The target is the putative DNA uptake protein ComE1 from Gammaproteobacteria, possibly a single domain of it.

Target sequence: MTTQTDSQVAPAMMGDKLNINIATASEIQKSLTGIGAKKAEAIVQYREKHGNFTNAEQLLEVQGIGKATLEKNRDRIIF

Starting minibinder sequence: SEREEYLRDLAEEAARDMEEYVESPEEFDFEGYLELIEDVSLEEYRRVALEGLRLFERKYGGRLSEEIRRKLEEFIRRIAEAIRRREAQ

In silico complex, binder last:
Amino acid sequence: MTTQTDSQVAPAMMGDKLNINIATASEIQKSLTGIGAKKAEAIVQYREKHGNFTNAEQLLEVQGIGKATLEKNRDRIIF
Amino acid sequence: SEREEYLRDLAEEAARDMEEYVESPEEFDFEGYLELIEDVSLEEYRRVALEGLRLFERKYGGRLSEEIRRKLEEFIRRIAEAIRRREAQ
């Protein structure tokens, strides 16, 4: 498999912030605090069903993400 | 109060984390969880863990196997000890 994109090895990271709309589950898990594999997959599934996130509060609609988790990560997320 | 709502939210999350741990211990991110609750005291965590365990047991009824019970005790003990070490610094 030689289909990697070298200039965008971590395309979801723009500076020290994560673009939640293009990040893979693995990138989400590695970049955000308190988000393990299940929660990261739930975020990806949510955006696949409902479209891109436009604000942080939409993350509360993802199963397993509560207010504590959102507030801890809010400053690291862009859309 | 806002603090009590926060601890209640954490207890509900803890019950789901316990399900995850029992099913797939390797997938639980202990370091990430400890970072999430870095401002939670040991006394507060004990409250969160007890309520989380109560919520978990309600879902499984009164026939929790000894194996599951010991896994959950281990889970809680690992987190509580890590908080205790952090507070000692």
């Amino acid at each position: 498999m030689t289909t990697q994109t070298d200039s965008q090895v971590a395309p979801a990271m723009m500076g020290d912030k994560l673009n939640i709309n293009i990040a893979t589950a693995s990138e989400i898990q590695k970049s955000l605090t308190g988000i393990g594999a299940k929660k990261a997959e739930a975020i990806v599934q949510y955006r696949e069903k409902h479209g891109n996130f436009t604000n942080a509060e939409q993350l509360l609609e993802v199963q397993g993400i509560g207010k504590a988790t959102l507030e801890k990560n809010r400053d690291r997320i862009i859309f | 109060s806002e603090r009590e709502e926060y601890l209640r939210d954490l207890a509900e999350e803890a019950a789901r984390d316990m399900e995850e741990y029992v099913e797939s211990p390797e997938e639980f991110d202990f370091e990430g969880y400890l970072e999430l609750i870095e401002d939670v005291s040991l006394e507060e965590y004990r409250r969160v863990a007890l309520e989380g365990l109560r919520l978990f047991e309600r879902k499984y009824g009164g026939r929790l196997s000894e194996e599951i019970r010991r896994k959950l005790e281990e889970f809680i003990r690992r987190i509580a000890e890590a908080i205790r070490r952090r507070e000692a610094q």

All structures and changes in binding described here are computed predictions, not measurements.

Q: In the binder's first helix, Glu13 hydrogen-bonds to the backbone of target Gly66 and Glu23 grazes target Lys38, while Glu35 in the second helix rests on target Thr33. What does Glu13Gln + Glu23Asn + Glu35Leu do?

A: The modelled interaction gets weaker, and the edits are dropped. The mutant has no reliable predicted pose. Removing three negative charges may suit this lysine-rich surface poorly, but no single edit can be blamed.

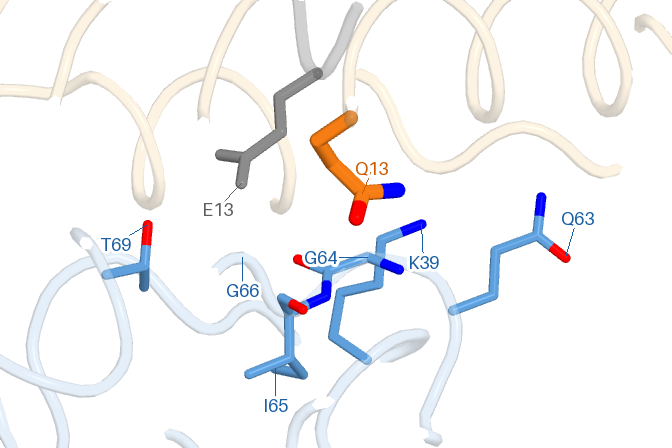
Glu13Gln near target Gly64, Gly66 and Thr69, with the old side chain gray, the new one orange and target residues blue. Each close-up shows one of several predicted models, with close polar atoms joined by dashes; only those that persist from model to model count as bonds in the text.

Q: Binder Asp17, in the first helix, brushes target Lys39, and Leu36, in the second, sits against target Ala68, Thr69 and Lys72. How does Asp17Pro + Leu36Tyr fare?

A: It underperforms the starting design in silico, and its placement is uncertain. Proline may disrupt the helix, or tyrosine may be too large for the leucine's site.

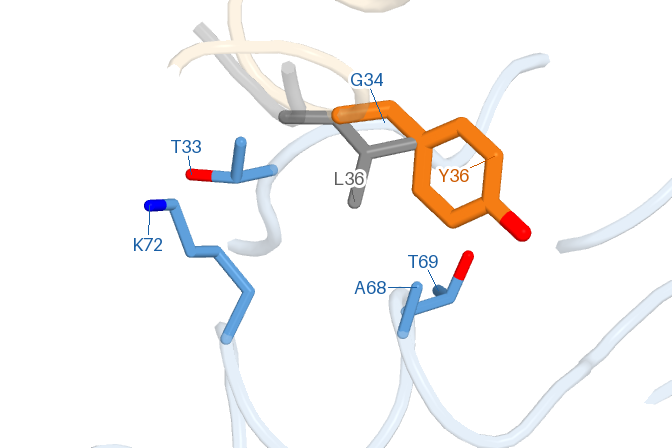
Leu36Tyr, laid onto the earlier design's pose, with target Ala68, Thr69 and Lys72.

Q: Binder Glu13 bonds to the backbone of target Gly66, and nearby Arg16 just reaches target Gly64. What follows from Glu13Leu + Arg16Pro?

A: The modelled interaction weakens, so the starting design stays. No dependable pose emerges. Leucine's side chain cannot hydrogen-bond, and proline probably strains the first helix.

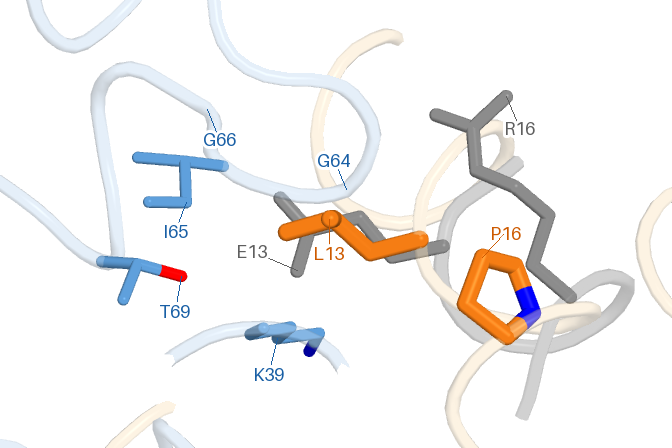
Glu13Leu + Arg16Pro beside target Gly64, Ile65 and Gly66.

Q: Gly32, in the binder's second helix, lies at the edge of contact with target Thr33 and Gly34. What happens with Gly32Ala?

A: The modelled interaction gets much stronger, and this becomes the best design so far. Ala32 settles on target Gly34 and the pose shifts. Binder Asp9 now meets target Ala68, binder Glu13 bonds to that alanine's backbone, and binder Glu27 reaches target Lys38. The methyl group likely fills a small gap over the glycine loop and may also steady the helix.

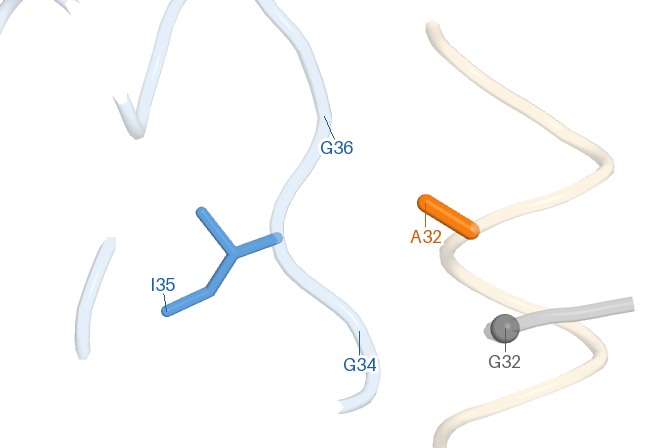
Gly32Ala with target Gly34, Ile35 and Gly36.

Q: Binder Glu35 rests on target Thr33 and bonds to the backbone of target Gly34. Glu31 in the same helix and Glu38 in the following loop have no lasting target contact. How does Glu31Gln + Glu35Asp + Glu38Arg compare?

A: This mutant outperforms the best design so far in silico, and all three edits are carried forward. Asp35 only skims target Thr33, while Gln31 and Arg38 make no stable contact, so the contacts do not explain the gain.

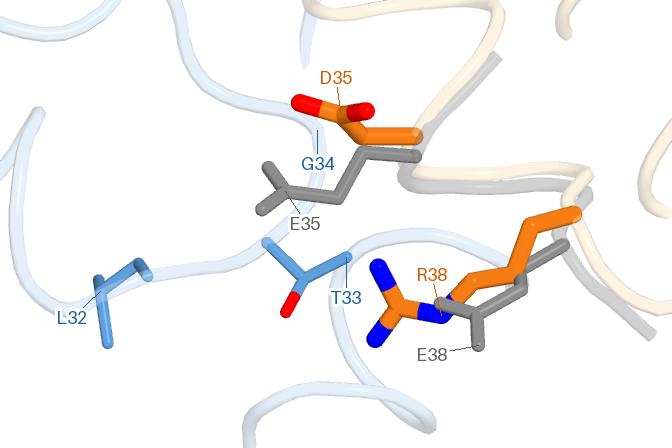
Glu35Asp + Glu38Arg near target Leu32, Thr33 and Gly34.

Q: Glu20, in the binder's first helix, grazes target Lys39, and Glu27, in the next loop, forms a salt bridge with target Lys38. What is the effect of Glu20Ile + Glu27Tyr?

A: The modelled interaction becomes much weaker, and neither edit is kept. Ile20 has no persistent contact. Tyr27 still lies against Lys38 but cannot form the salt bridge. The two lysines probably favor acidic partners over greasy or aromatic ones.

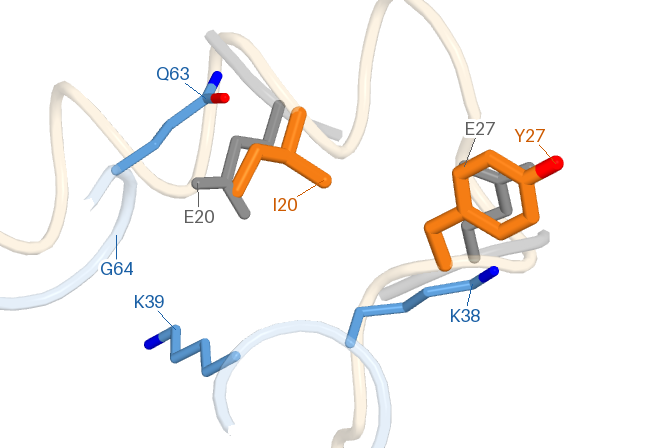
Glu20Ile + Glu27Tyr with target Lys38 and Lys39.

Q: Binder Glu20 lightly touches target Lys39, and Asp39, in the loop after the binder's second helix, pairs with target Lys72. What about Glu20Asp + Asp39Pro?

A: It underperforms by a wide margin in silico, with no trustworthy pose. Proline removes the charge that paired with Lys72 and may distort the loop, while aspartate shortens the reach of position 20. Either could matter.

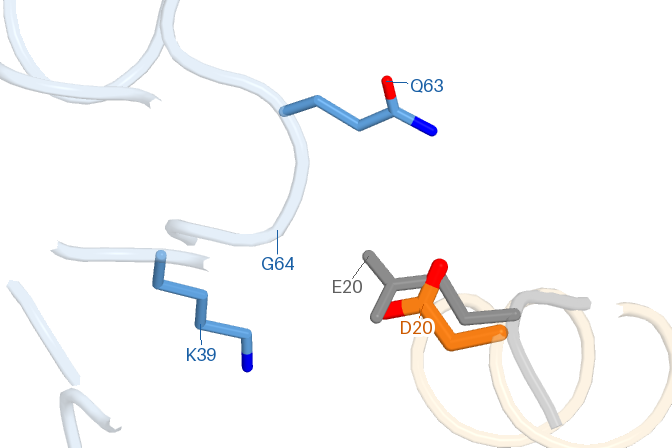
Glu20Asp, laid onto the earlier design's pose, near target Lys39, Gln63 and Gly64.

Q: Asp9, in the binder's first helix, lies against target Lys67 and Ala68. How does Asp9Trp do?

A: The modelled interaction gets weaker, and Asp9 stays. Tryptophan keeps both contacts and adds target Glu71, but binder Tyr6 no longer rests on target Lys72. The extra surface apparently fails to make up for that loss and for the missing negative charge beside Lys67.

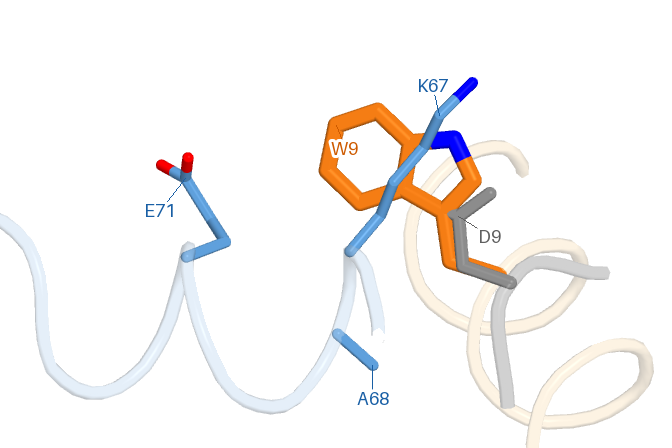
Asp9Trp with target Lys67, Ala68 and Glu71.

Q: Binder Ala32 sits on target Gly34. Binder Leu36 touches target Gly34, Thr69 and Lys72, and its backbone hydrogen-bonds to that lysine. What comes of Ala32Ile + Leu36Ile?

A: A far weaker modelled interaction results, and both edits are discarded. The mutant cannot be placed with confidence. Isoleucine branches close to the backbone, so it may crowd the glycine loop at either position.

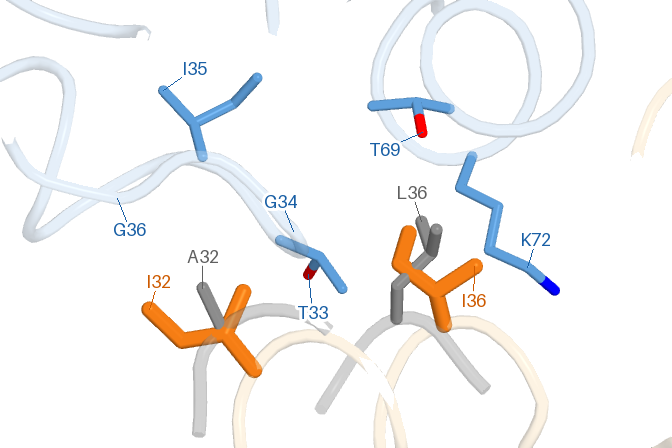
Ala32Ile + Leu36Ile with target Gly34, Thr69 and Lys72.

Q: Asp29, in the loop before the binder's second helix, rests on target Gly36. What does Asp29Gln change?

A: In silico it falls far below the best design so far. Gln29 still touches Gly36, while the distant binder Tyr6 stops resting on target Lys72. Gly36 leads into a target helix, and helix starts tend to favor negative charge, which may be why a short acid does better here.

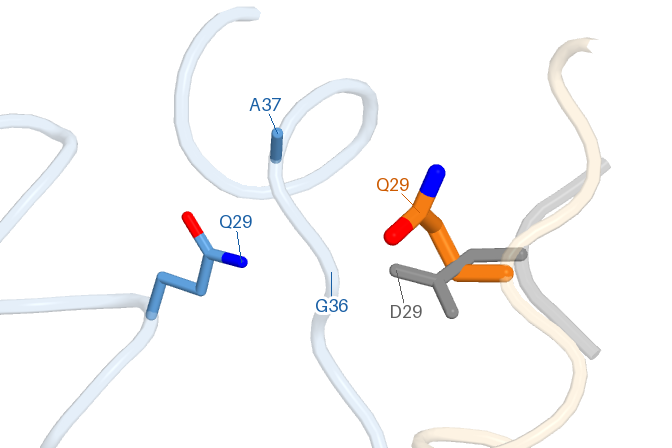
Asp29Gln near target Gln29, Gly36 and Ala37.

Q: Binder Asp17 now forms a salt bridge with target Lys39, while binder Arg38 has no lasting target contact. Where does Asp17Gly + Arg38Tyr lead?

A: The modelled interaction weakens sharply, and the mutant is set aside. Gly17 loses the contact, and Tyr38 merely brushes target Lys72. The pose shifts, parting binder Tyr6 from target Ala68 and breaking binder Glu13's bond to the backbone of target Lys67. The lost salt bridge and a more flexible helix are plausible causes.

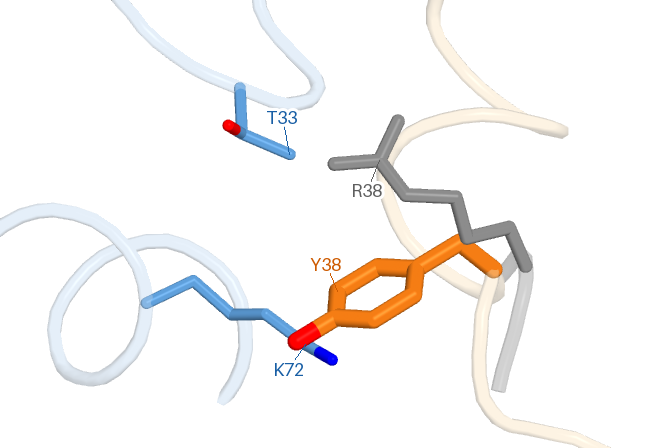
Arg38Tyr with target Thr33 and Lys72.

Q: With binder Asp17 paired to target Lys39, how does Asp17Tyr fare on its own?

A: It underperforms in silico, so the aspartate is retained. Tyr17 lies against Lys39 and binder Glu20 takes over the salt bridge, but binder Asp29 leaves target Gly36. An aromatic contact seems an incomplete substitute for the charge at position 17.

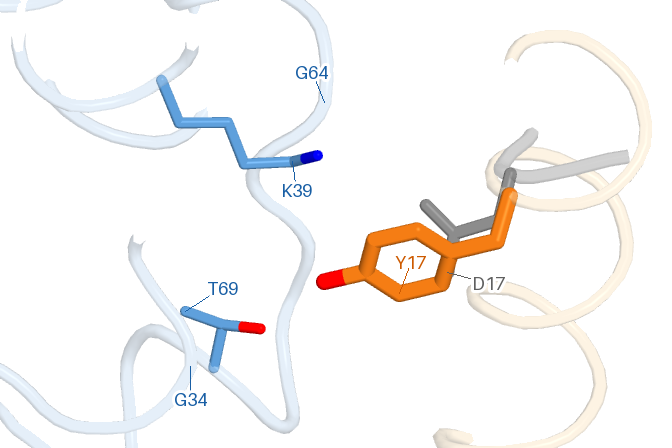
Asp17Tyr with target Gly34, Lys39 and Thr69.

Q: Tyr6, in the binder's first helix, rests on target Ala68 and Lys72 and hydrogen-bonds to the lysine. Binder Glu27 pairs with target Lys38. What happens with Tyr6Asp + Glu27Val?

A: The modelled interaction is much weaker, and the edits are dropped. Neither new residue holds a target contact. Binder Glu13 also loses its bond to the backbone of target Lys67, and binder Leu36 leaves target Gly34. Both replacements may be too short, suggesting that an acid near a lysine needs reach as well as charge.

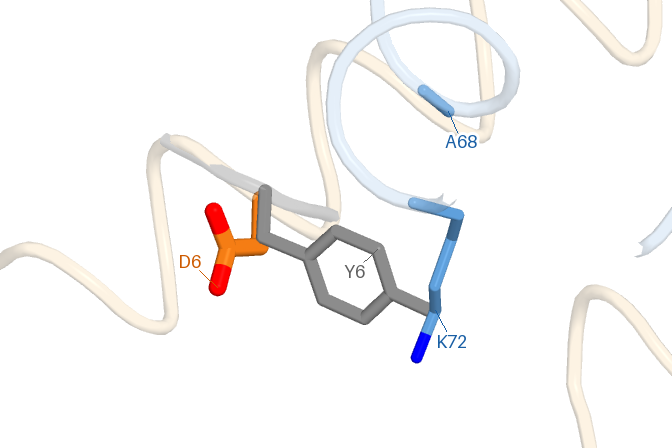
Tyr6Asp with target Ala68 and Lys72.

Q: Binder Glu13 lies on target Gly66 and Ala68, bonding to the backbone of target Lys67, Ala68 and Thr69 and to the threonine's side chain. Ser24, in the binder's first loop, has no stable target contact. What does Glu13Asp + Ser24Asp do?

A: The modelled interaction gets stronger, making this the best design so far. Asp13 bonds to the backbone of Gly66, Ala68 and Thr69 and keeps the side-chain bond. Asp24 takes over the salt bridge to target Lys38 from binder Glu27. Binder Arg16 settles on target Gly64 and Gly66, and binder Glu20 pairs with target Lys39, though binder Tyr6 leaves Ala68. The shorter acid may cap the start of the target helix more snugly, but the gain could come from either edit.

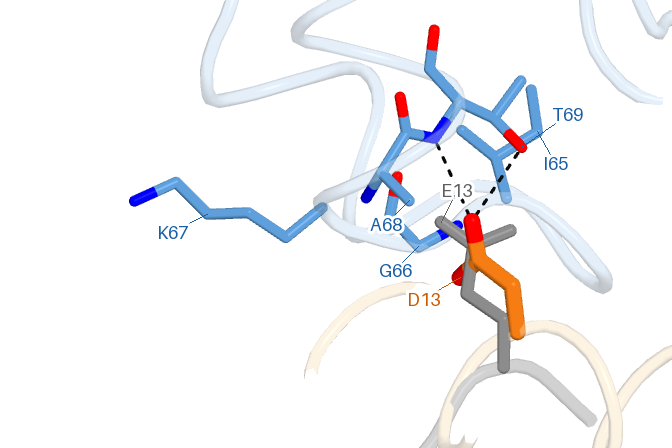
Glu13Asp with target Gly66, Lys67, Ala68 and Thr69.

Q: Leu50 and Glu57 in the binder's third helix and Glu66 in its fourth make no sustained contact with the target. How does Leu50Arg + Glu57Arg + Glu66Pro compare?

A: It underperforms in silico and is not kept. The new residues also stay clear of the target, so contacts offer no explanation. A less stable fold or a more positive overall charge might be responsible.

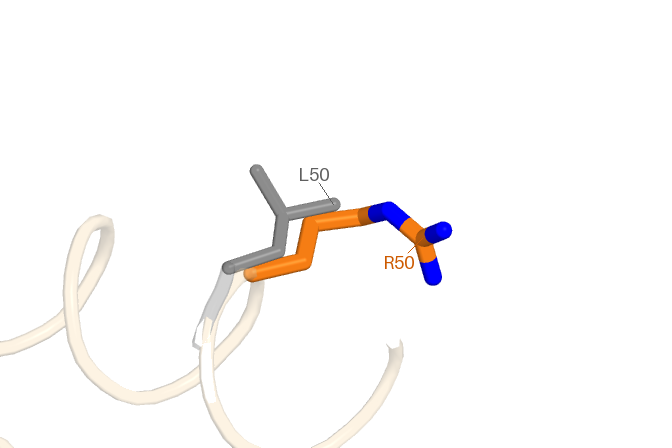
Leu50Arg, with no target residue close enough to be drawn.

Q: Binder Asp17 pairs with target Lys39, while Phe30 and Leu55, in the binder's second and third helices, have no regular target contact. What is the result of Asp17Phe + Phe30Glu + Leu55Tyr?

A: The modelled interaction weakens, leaving the best design so far unchanged. Phe17 touches target Gly34 and Lys39 without a salt bridge, and binder Glu27 slips off target Lys38. Glu30 and Tyr55 stay out of the interface. The result fits a preference for acid at position 17, though the other edits may disturb the fold.

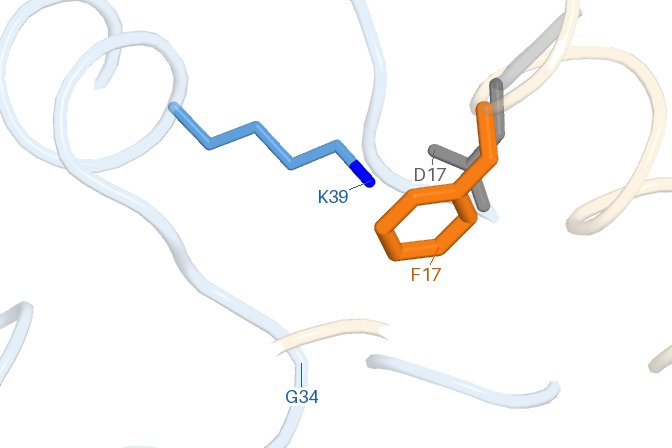
Asp17Phe with target Gly34 and Lys39.

Q: Binder Arg16 lies along target Gly64 and Gly66, and binder Asp24 forms a salt bridge with target Lys38. What follows from Arg16Asn + Asp24Ser?

A: The mutant underperforms in silico, and both edits are discarded. Asn16 only grazes Gly64, and Ser24 hardly reaches Lys38. Binder Asp13 loses its hold on target Ala68, as does binder Glu27 on Lys38. The long side chain and the charge pair may each help seat their neighbors.

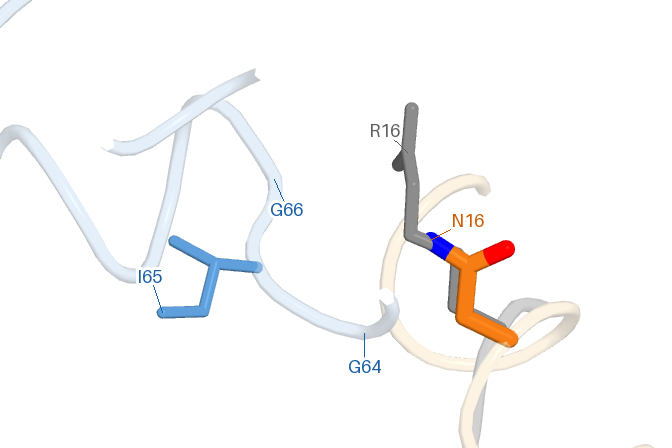
Arg16Asn with target Gly64, Ile65 and Gly66.

The best design overall carries Glu13Asp + Ser24Asp + Glu31Gln + Gly32Ala + Glu35Asp + Glu38Arg. It far outperforms the starting design in silico, and its interface is predicted with confidence.

Final sequence: SEREEYLRDLAEDAARDMEEYVEDPEEFDFQAYLDLIRDVSLEEYRRVALEGLRLFERKYGGRLSEEIRRKLEEFIRRIAEAIRRREAQ

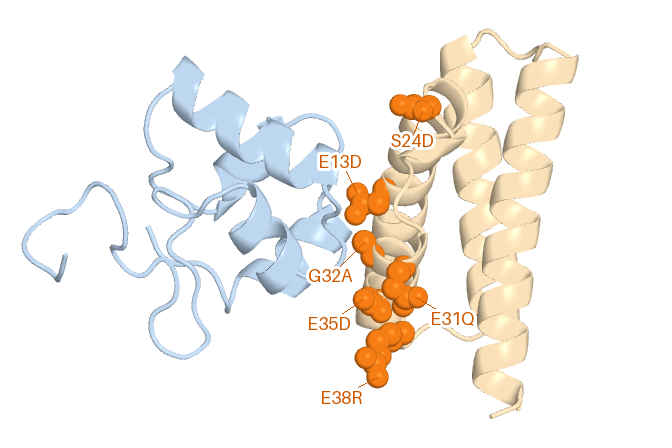
The final complex, with the target pale blue, the binder pale orange and side chains that differ from the start as orange spheres.

The predictions favor a binder that fits closely over the target's two glycine-rich loops and offers acids to the surrounding lysines. On one loop, target Gly34 suits a small alanine at binder position 32, and target Gly36 a short aspartate at 29. On the other, binder Asp13 hydrogen-bonds to target Gly66, Ala68 and Thr69, flanked by a long Arg16 and by Asp9 and Leu10 against Ala68. Binder Leu36 supplies a hydrophobic contact spanning target Gly34, Thr69 and Lys72.

Among the lysines, target Lys39 pairs with binder Asp17 and Glu20, target Lys38 with binder Asp24 with Glu27 alongside, and target Lys72 with binder Asp39 while also bonding to binder Tyr6.

The predictions argue against aromatic replacements for the binder's acids at 9 and 17, and against glutamine at 29. With less certainty, because the edits came in groups, they also disfavor prolines in the helices or at 39, isoleucine at 32 or 36, tyrosine at 36, and shorter side chains at 6 and 16.